Biochemist: Which surface does the nanobody cover on this AsnC/Lrp transcription regulator ligand-binding domain from Rhizobium meliloti?

The target is: MQAAHLVARFESGKTCDQIAPRVKAIPFVTRIDSLAGEIDLLVSVDADSIDSVEDVRRQVASVPGIATVTTALVLRRHL

The starting nanobody is: DVQLVESGGGLVQPGGSLRLSCAASESIIRGYLMAWYRQGPGEQRELVAVISSSGQAKYADSVKGRFTISRDNAKNMVYLLMSNLRPEDTAVYYCNRYPAEPWGQGTQVTVSS

The two are predicted to dock like this:
């Protein structure tokens, strides 16, 4: 399994309440956090491979109202 | 426009098996989560199974252990192998890129007791 975080920013004028339900429905997503500041959502993903993480990123990026999605792969868990 | 063609449906007795096929263009299926959905008479459409481009799958609880989703990336095909079919599996089955896009006509599966 490959853990990753997807870092998402919304299009102007969009809210977490409008977008988070659609992201919640995407398979392999395990956690969704709304953040203050430049990043709007942090989406945690557990998948079997980097390719599957990219599938999820593309799916998140296709949600209306999301402007960008960047992948942060987990290299090591320290806790 | 996304073009997906579902096939393989039919009439089958309880306990029987069917394999549904979904053909799509390379540009539509490559690198995407693909899914099967179904809609029974008078019911809302529900997700049945989803598969990643590497073959990781998840299933609705109602079909776990009976259905297997698979894909052939070289042929741009997605399949749903349905085993031990029950009357409640009767529905129109749809293949789509996840999340759902505009729906095609689907393929009818009828399980008659």
């Amino acid at each position: 399994m490959q853990a990753a975080h997807l870092v998402a920013r919304f299009e102007s004028g969009k809210t977490c309440d409008q977008i988070a339900p659609r992201v919640k429905a995407i398979p392999f997503v395990t956690r969704i956090d709304s953040l203050a500041g430049e990043i709007d959502l942090l989406v945690s993903v557990d998948a079997d491979s980097i390719d599957s993480v990219e599938d999820v990123r593309r799916q998140v990026a296709s949600v209306p109202g999301i402007a960008t999605v960047t992948t942060a792969l987990v290299l090591r868990r320290h806790l | 426009d996304v073009q997906l063609v579902e096939s393989g449906g039919g009439l089958v007795q309880p306990g029987g098996s069917l394999r549904l096929s979904c053909a799509a263009s390379e540009s539509i299926i490559r690198g995407y989560l693909m899914a099967w959905y179904r809609q029974g008479p008078g019911e809302q459409r529900e997700l049945v199974a989803v598969i990643s481009s590497s073959g990781q799958a998840k299933y609705a609880d109602s079909v776990k252990g009976r259905f297997t989703i698979s894909r052939d990336n070289a042929k741009n095909m997605v399949y749903l192998l349905m085993s031990n079919l029950r009357p409640e599996d009767t529905a129109v089955y749809y293949c789509n890129r996840y999340p759902a896009e505009p729906w095609g006509q689907g393929t009818q599966v009828t399980v008659s007791s």

Structural biologist: It covers a loop carrying the target's Pro27 and Phe28, an acidic loop around Asp48, and a helix bearing Ser52, Asp55, Arg58 and Gln59. Numbering is sequential along each chain, not an antibody scheme. All structures and binding changes here are computed, not measured.

Biochemist: Call the best design so far the parent. Judge the variant with valine in place of the binder's Leu33, glycine in place of Ser52 and glutamate in place of Ser53: does binding drop?

Structural biologist: Yes, predicted binding drops. In the parent, Leu33 rests against the target's Phe28, Asp55 and Gln59, while the serines hydrogen-bond to its Ser52 and Asp55. Glutamate might repel Asp55, but the variant's placement is uncertain and no edit is isolated.

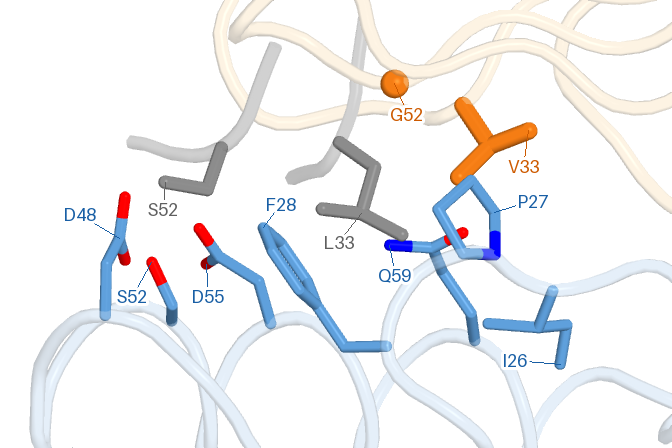
Valine 33 and glycine 52 near the target's Phe28, Ser52 and Asp55, with old side chains gray, new ones orange and target residues blue. Only one of the repeated predictions is pictured each time, with dashes for its possible hydrogen bonds; some don't hold up in repeat predictions, and the text doesn't count them.

Biochemist: Do alanine in place of Gly31 and glycine in place of Lys58 improve recognition?

Structural biologist: No, predicted recognition worsens greatly. The parent's Gly31 backbone hydrogen-bonds to the target's Arg58, and its Lys58 lies against the target's Phe28. Glycine would strip away that cover, though no reliable arrangement emerges to show which edit matters.

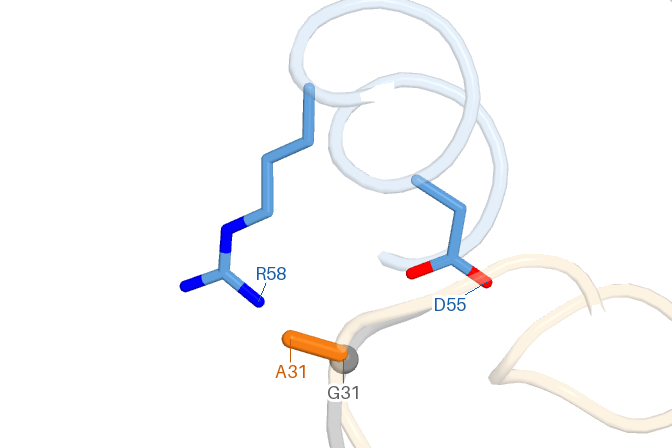
Alanine 31, laid onto the parent's pose, near the target's Asp55 and Arg58.

Biochemist: With arginine in place of Tyr32, tyrosine in place of Ser54 and valine in place of Pro99, does the binder bind more or less avidly?

Structural biologist: Far less avidly, the predictions suggest. Tyr32 and Pro99 lean on the target's Arg58 and Gln59, and Ser54 hydrogen-bonds to its Asp48, Ser49 and Ser52. Charge repulsion or crowding could be responsible, but the variant cannot be placed with confidence.

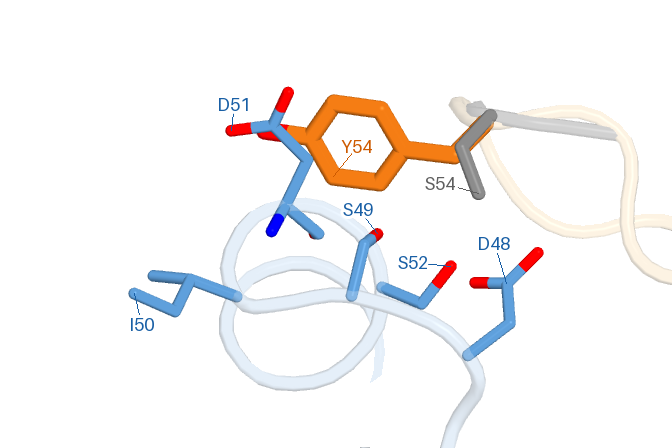
Tyrosine 54, laid onto the parent's pose, near the target's Asp48, Ser49 and Ser52.

Biochemist: With leucine in place of the binder's Ser52, is binding tightened or loosened?

Structural biologist: Greatly tightened, as modelled, so this becomes the parent. Serine hydrogen-bonded to the target's Ser52, whereas leucine nestles among its Phe28, Ser52, Asp55 and Val56. The binder's Ser54 also settles against the helix, although Tyr32 leaves the target's Arg58 and Ser53 loses its side-chain bond to the target's Asp55. Burying nonpolar surface probably outweighs those losses.

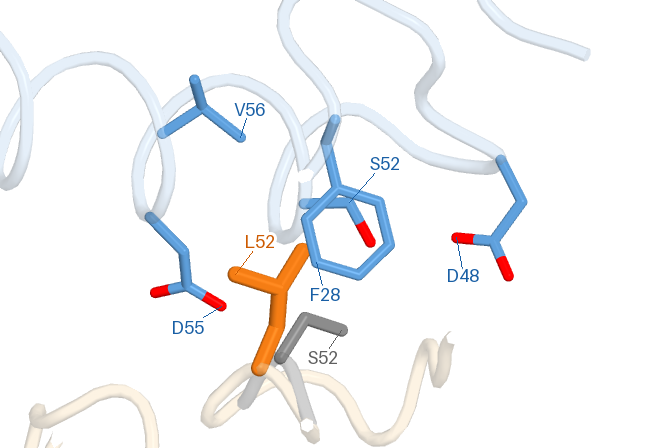
Leucine 52 with the target's Phe28, Ser52, Asp55 and Val56.

Biochemist: True or false: asparagine in place of Tyr32, with methionine in place of Leu33, changes binding very little.

Structural biologist: False; predicted binding deteriorates. Tyr32 had no lasting contact, and asparagine only grazes the target's Asp55 and Arg58. Methionine keeps leucine's contacts with the target's Pro27 and Gln59 and adds Phe28, Asp55 and Val56. However, the binder's Leu52 loses Val56 and its Ser54 lies less snugly against the helix, so the new packing may come at their expense.

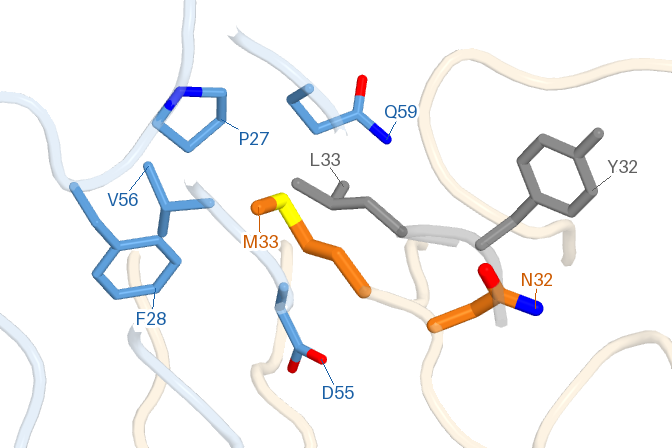
Methionine 33 and asparagine 32 with the target's Pro27, Phe28, Asp55 and Val56.

Biochemist: Rank threonine in place of Ala57 against the parent: which binds more strongly?

Structural biologist: The parent is predicted to. Either residue merely brushes the target's Phe28, and the binder's Tyr98 gains contact with the target's Ile26. These contacts don't explain the decline.

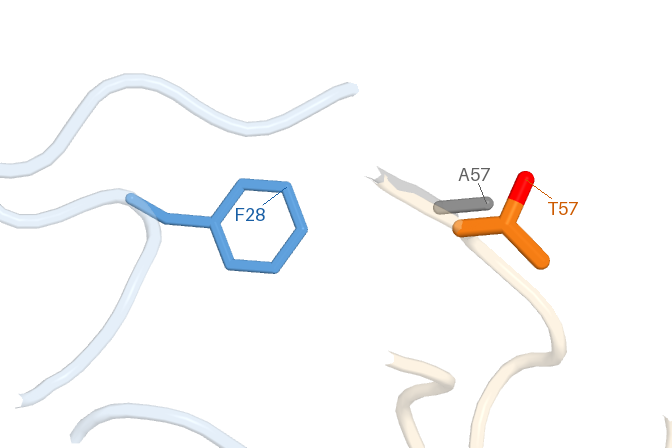
Threonine 57 beside the target's Phe28.

Biochemist: Judge the variant with aspartate in place of Gly31: does binding drop?

Structural biologist: No, predicted binding holds about steady, and the parent stays. A backbone hydrogen bond to the target's Arg58 gives way to a salt bridge with it. The charges match, but shedding the water around them may cancel the benefit.

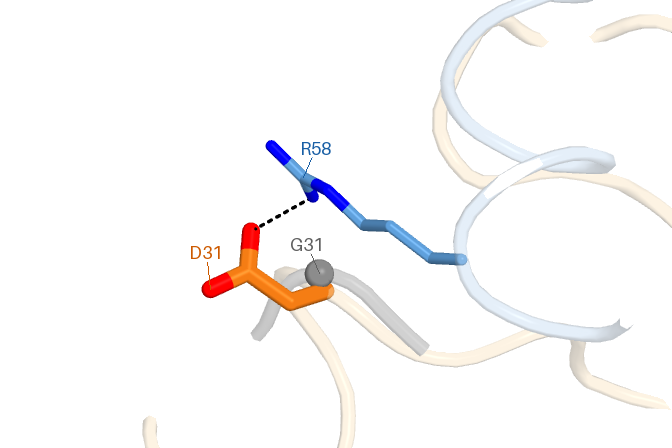
Aspartate 31 with the target's Arg58.

Biochemist: Does serine in place of Ala57 improve recognition?

Structural biologist: No, modelled recognition worsens. Like alanine, serine hardly reaches the target's Phe28. The binder's Tyr98 again picks up the target's Ile26, while Ser54 loses packing against the target's Ser52. Both serine and threonine add a hydroxyl that might unsettle CDR2, but the contacts offer no clear cause.

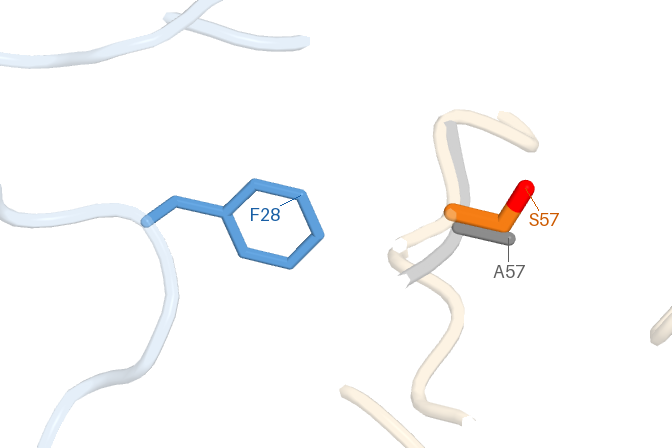
Serine 57 beside the target's Phe28.

Biochemist: With glycine in place of Gln56, does the binder bind more or less avidly?

Structural biologist: Much less avidly, by prediction. Glutamine lies along the target's Phe28, Ala47 and Asp48, hydrogen-bonding to Ser52 and to the backbone of Asp46 and Asp48. Glycine offers only a backbone bond to Asp48. The binder's Ser53 and Ser54 gain hydrogen bonds, but Ser54 and Leu52 lose packing. Glutamine seems to tie the target's loops and helix to CDR2.

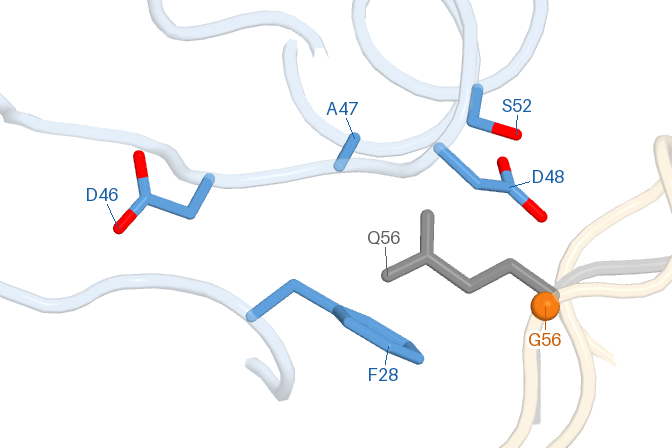
Glycine 56 with the target's Phe28, Asp46, Asp48 and Ser52.

Biochemist: With tryptophan in place of Lys58, is binding tightened or loosened?

Structural biologist: Greatly loosened, as computed. Tryptophan keeps lysine's contact with the target's Phe28 and adds Pro27. Yet the binder's Val50, Leu52 and Gln56 lose contacts with the target's Phe28, Val56 and Asp46, respectively. The bulky ring probably displaces neighbours that a slender lysine accommodates.

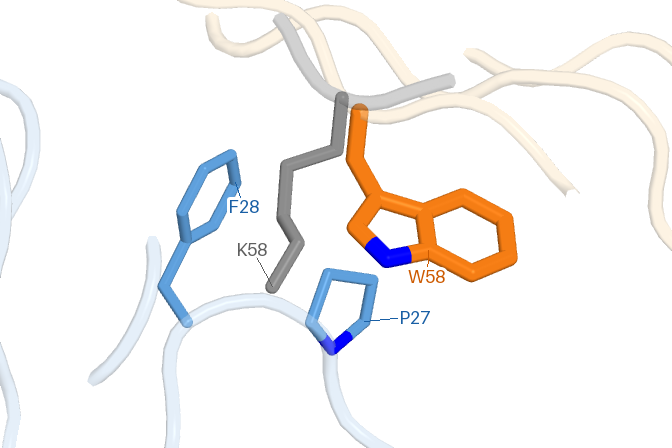
Tryptophan 58 with the target's Pro27 and Phe28.

Biochemist: True or false: lysine in place of Tyr98 changes binding very little.

Structural biologist: False; predicted binding deteriorates sharply. Tyrosine rests on the target's Pro27 and hydrogen-bonds to the backbone of its Ala25. The variant has no dependable modelled position, but a flexible, charged chain is plausibly a poor substitute for a ring against proline.

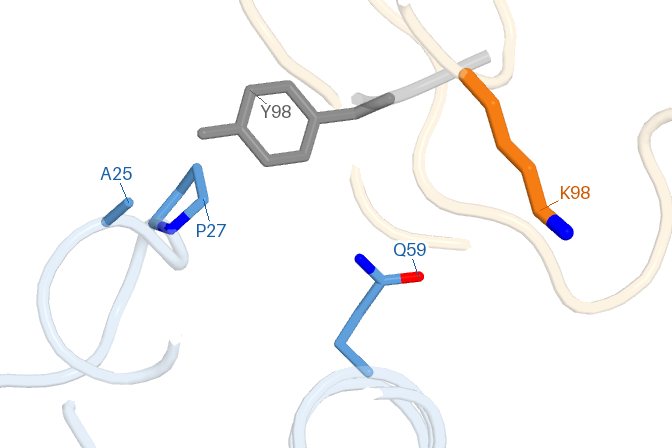
Lysine 98, laid onto the parent's pose, near the target's Ala25, Pro27 and Gln59.

Biochemist: Rank isoleucine in place of Ser53 against the parent: which binds more strongly?

Structural biologist: The parent, in the predictions. Both residues hydrogen-bond through their backbone to the target's Asp55. The binder's Gln56 gains packing on the target's Ser52 but loses its bond to the Asp46 backbone. A branched, nonpolar group may sit poorly beside Asp55 and nudge the loop.

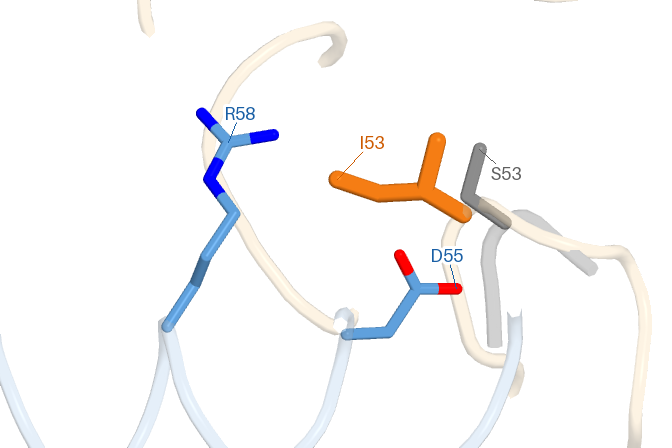
Isoleucine 53 with the target's Asp55 and Arg58.

Biochemist: Judge the variant with isoleucine in place of Gly31, asparagine in place of Tyr32 and phenylalanine in place of Tyr98: does binding drop?

Structural biologist: No, predicted binding climbs, making this the parent. Isoleucine gives up glycine's bond to the target's Arg58 and finds no stable partner. Asparagine, where tyrosine was idle, lies against that arginine and hydrogen-bonds to it, to Gln59 and to the Asp55 backbone. Phenylalanine loses the hydrogen bond to the target's Ala25 but spreads across Ala25, Ile26 and Pro27. Polar now meets polar and ring meets nonpolar loop, though no edit can be credited alone.

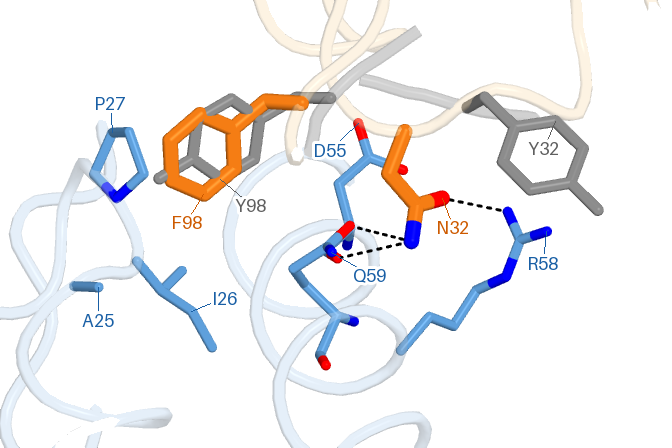
Phenylalanine 98 and asparagine 32 with the target's Ala25, Pro27, Arg58 and Gln59.

Biochemist: Do lysine in place of Gln56, glycine in place of Lys58 and threonine in place of Pro99 improve recognition?

Structural biologist: No, predicted recognition is far worse. Pro99 only skims the target's Gln59, but Gln56 and Lys58 both cover its Phe28, and Gln56 also bonds to the acidic loop. Losing these is a plausible cause, though the variant's own contacts are unresolved.

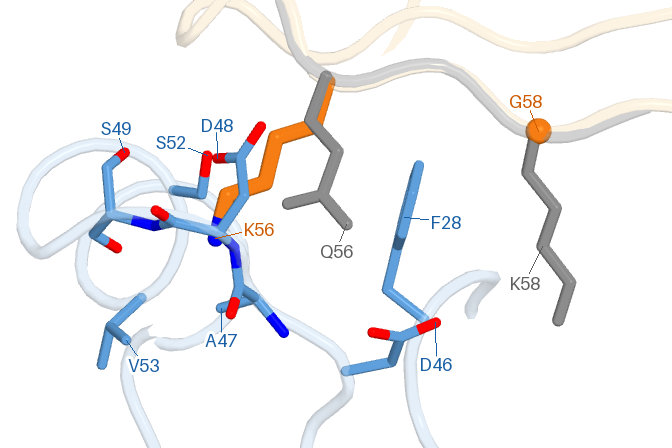
Lysine 56 and glycine 58, laid onto the parent's pose, near the target's Phe28, Asp46 and Asp48.

Biochemist: With tyrosine in place of both Val50 and Gln56, does the binder bind more or less avidly?

Structural biologist: Far less avidly, as modelled. Val50 fits against the target's Pro27 and Phe28, and Gln56 reaches from Phe28 to the acidic loop. Large rings may overcrowd this area, and tyrosine lacks glutamine's amide, but no trustworthy complex emerges to confirm either idea.

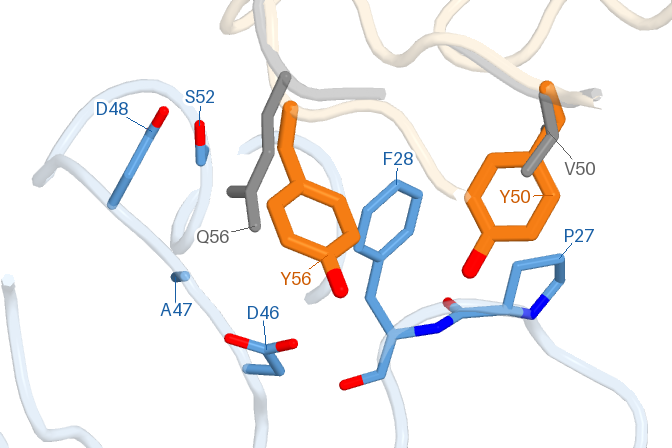
Tyrosines 50 and 56, laid onto the parent's pose, near the target's Pro27, Phe28 and Asp48.

Biochemist: With tyrosine in place of Asn32, arginine in place of Gln56 and threonine in place of Ala57, is binding tightened or loosened?

Structural biologist: Greatly loosened, by prediction. The edits remove the amides that bond to the target's helix and acidic loop, and threonine 57 was already unfavourable alone. How the variant would sit is unclear, so the loss cannot be apportioned.

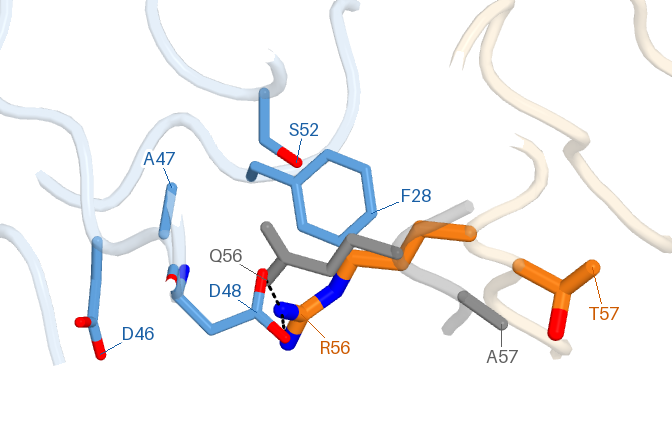
Arginine 56 and threonine 57 near the target's Phe28, Asp46 and Asp48.

Biochemist: True or false: methionine in place of Leu33, with proline in place of Val50, changes binding very little.

Structural biologist: False; predicted binding improves, and both edits are kept. Both positions still press on the target's Pro27 and Phe28, while the binder's Met33 and Asn32 no longer reach the target's Gln59. The binder's Lys58 gains a salt bridge with the target's Asp46, perhaps through a subtle reseating of CDR2. Methionine 33 and asparagine 32 fared worse together earlier, so their value appears to depend on the surrounding residues.

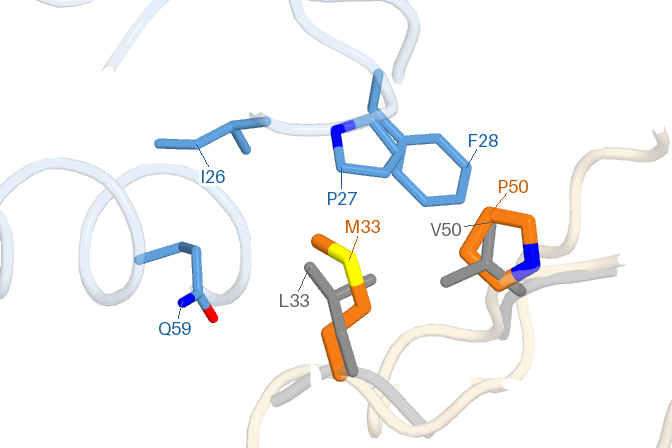
Methionine 33 and proline 50 with the target's Pro27, Phe28 and Gln59.

Biochemist: Which design is best overall?

Structural biologist: That last variant, carrying Ile31, Asn32, Met33, Pro50, Leu52 and Phe98. It is predicted to bind far better than the start, with a confidently modelled interface.

Its sequence is: DVQLVESGGGLVQPGGSLRLSCAASESIIRINMMAWYRQGPGEQRELVAPILSSGQAKYADSVKGRFTISRDNAKNMVYLLMSNLRPEDTAVYYCNRFPAEPWGQGTQVTVSS

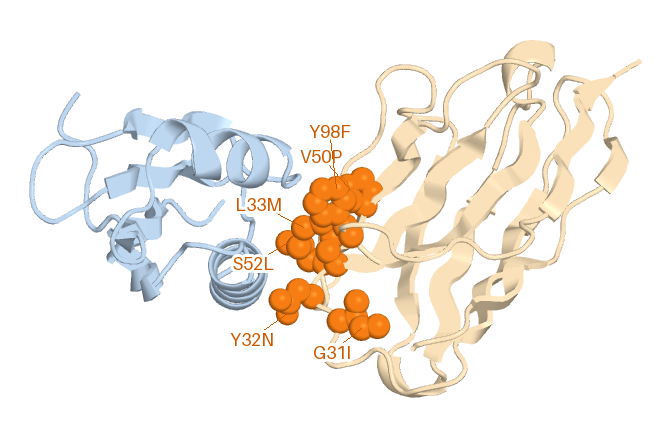
The final complex, with the target pale blue, the binder pale orange and side chains that differ from the start as orange spheres.

Biochemist: So what does this target want from a binder?

Structural biologist: The predictions favor close nonpolar cover around the target's Pro27 and Phe28. The clearest gain is leucine at binder position 52, reaching both Phe28 and Val56. Met33, Pro50 and an aromatic ring at 98 complete that cover, although the final choices at these positions arrived with other edits.

Around this core they favor polar partners: the binder's Gln56 bonding to the acidic loop's backbone, Lys58 lying over the target's Phe28 and pairing with its Asp46, and small serines at 53 and 54 along the helix. Asn32 sits against the target's Arg58, while position 31 tolerates different side chains.

They argue against replacing Gln56, putting tryptophan at 58, lysine at 98 or isoleucine at 53, and adding a hydroxyl at 57. An added contact seems worth little if it pulls Leu52 or Gln56 away from the target.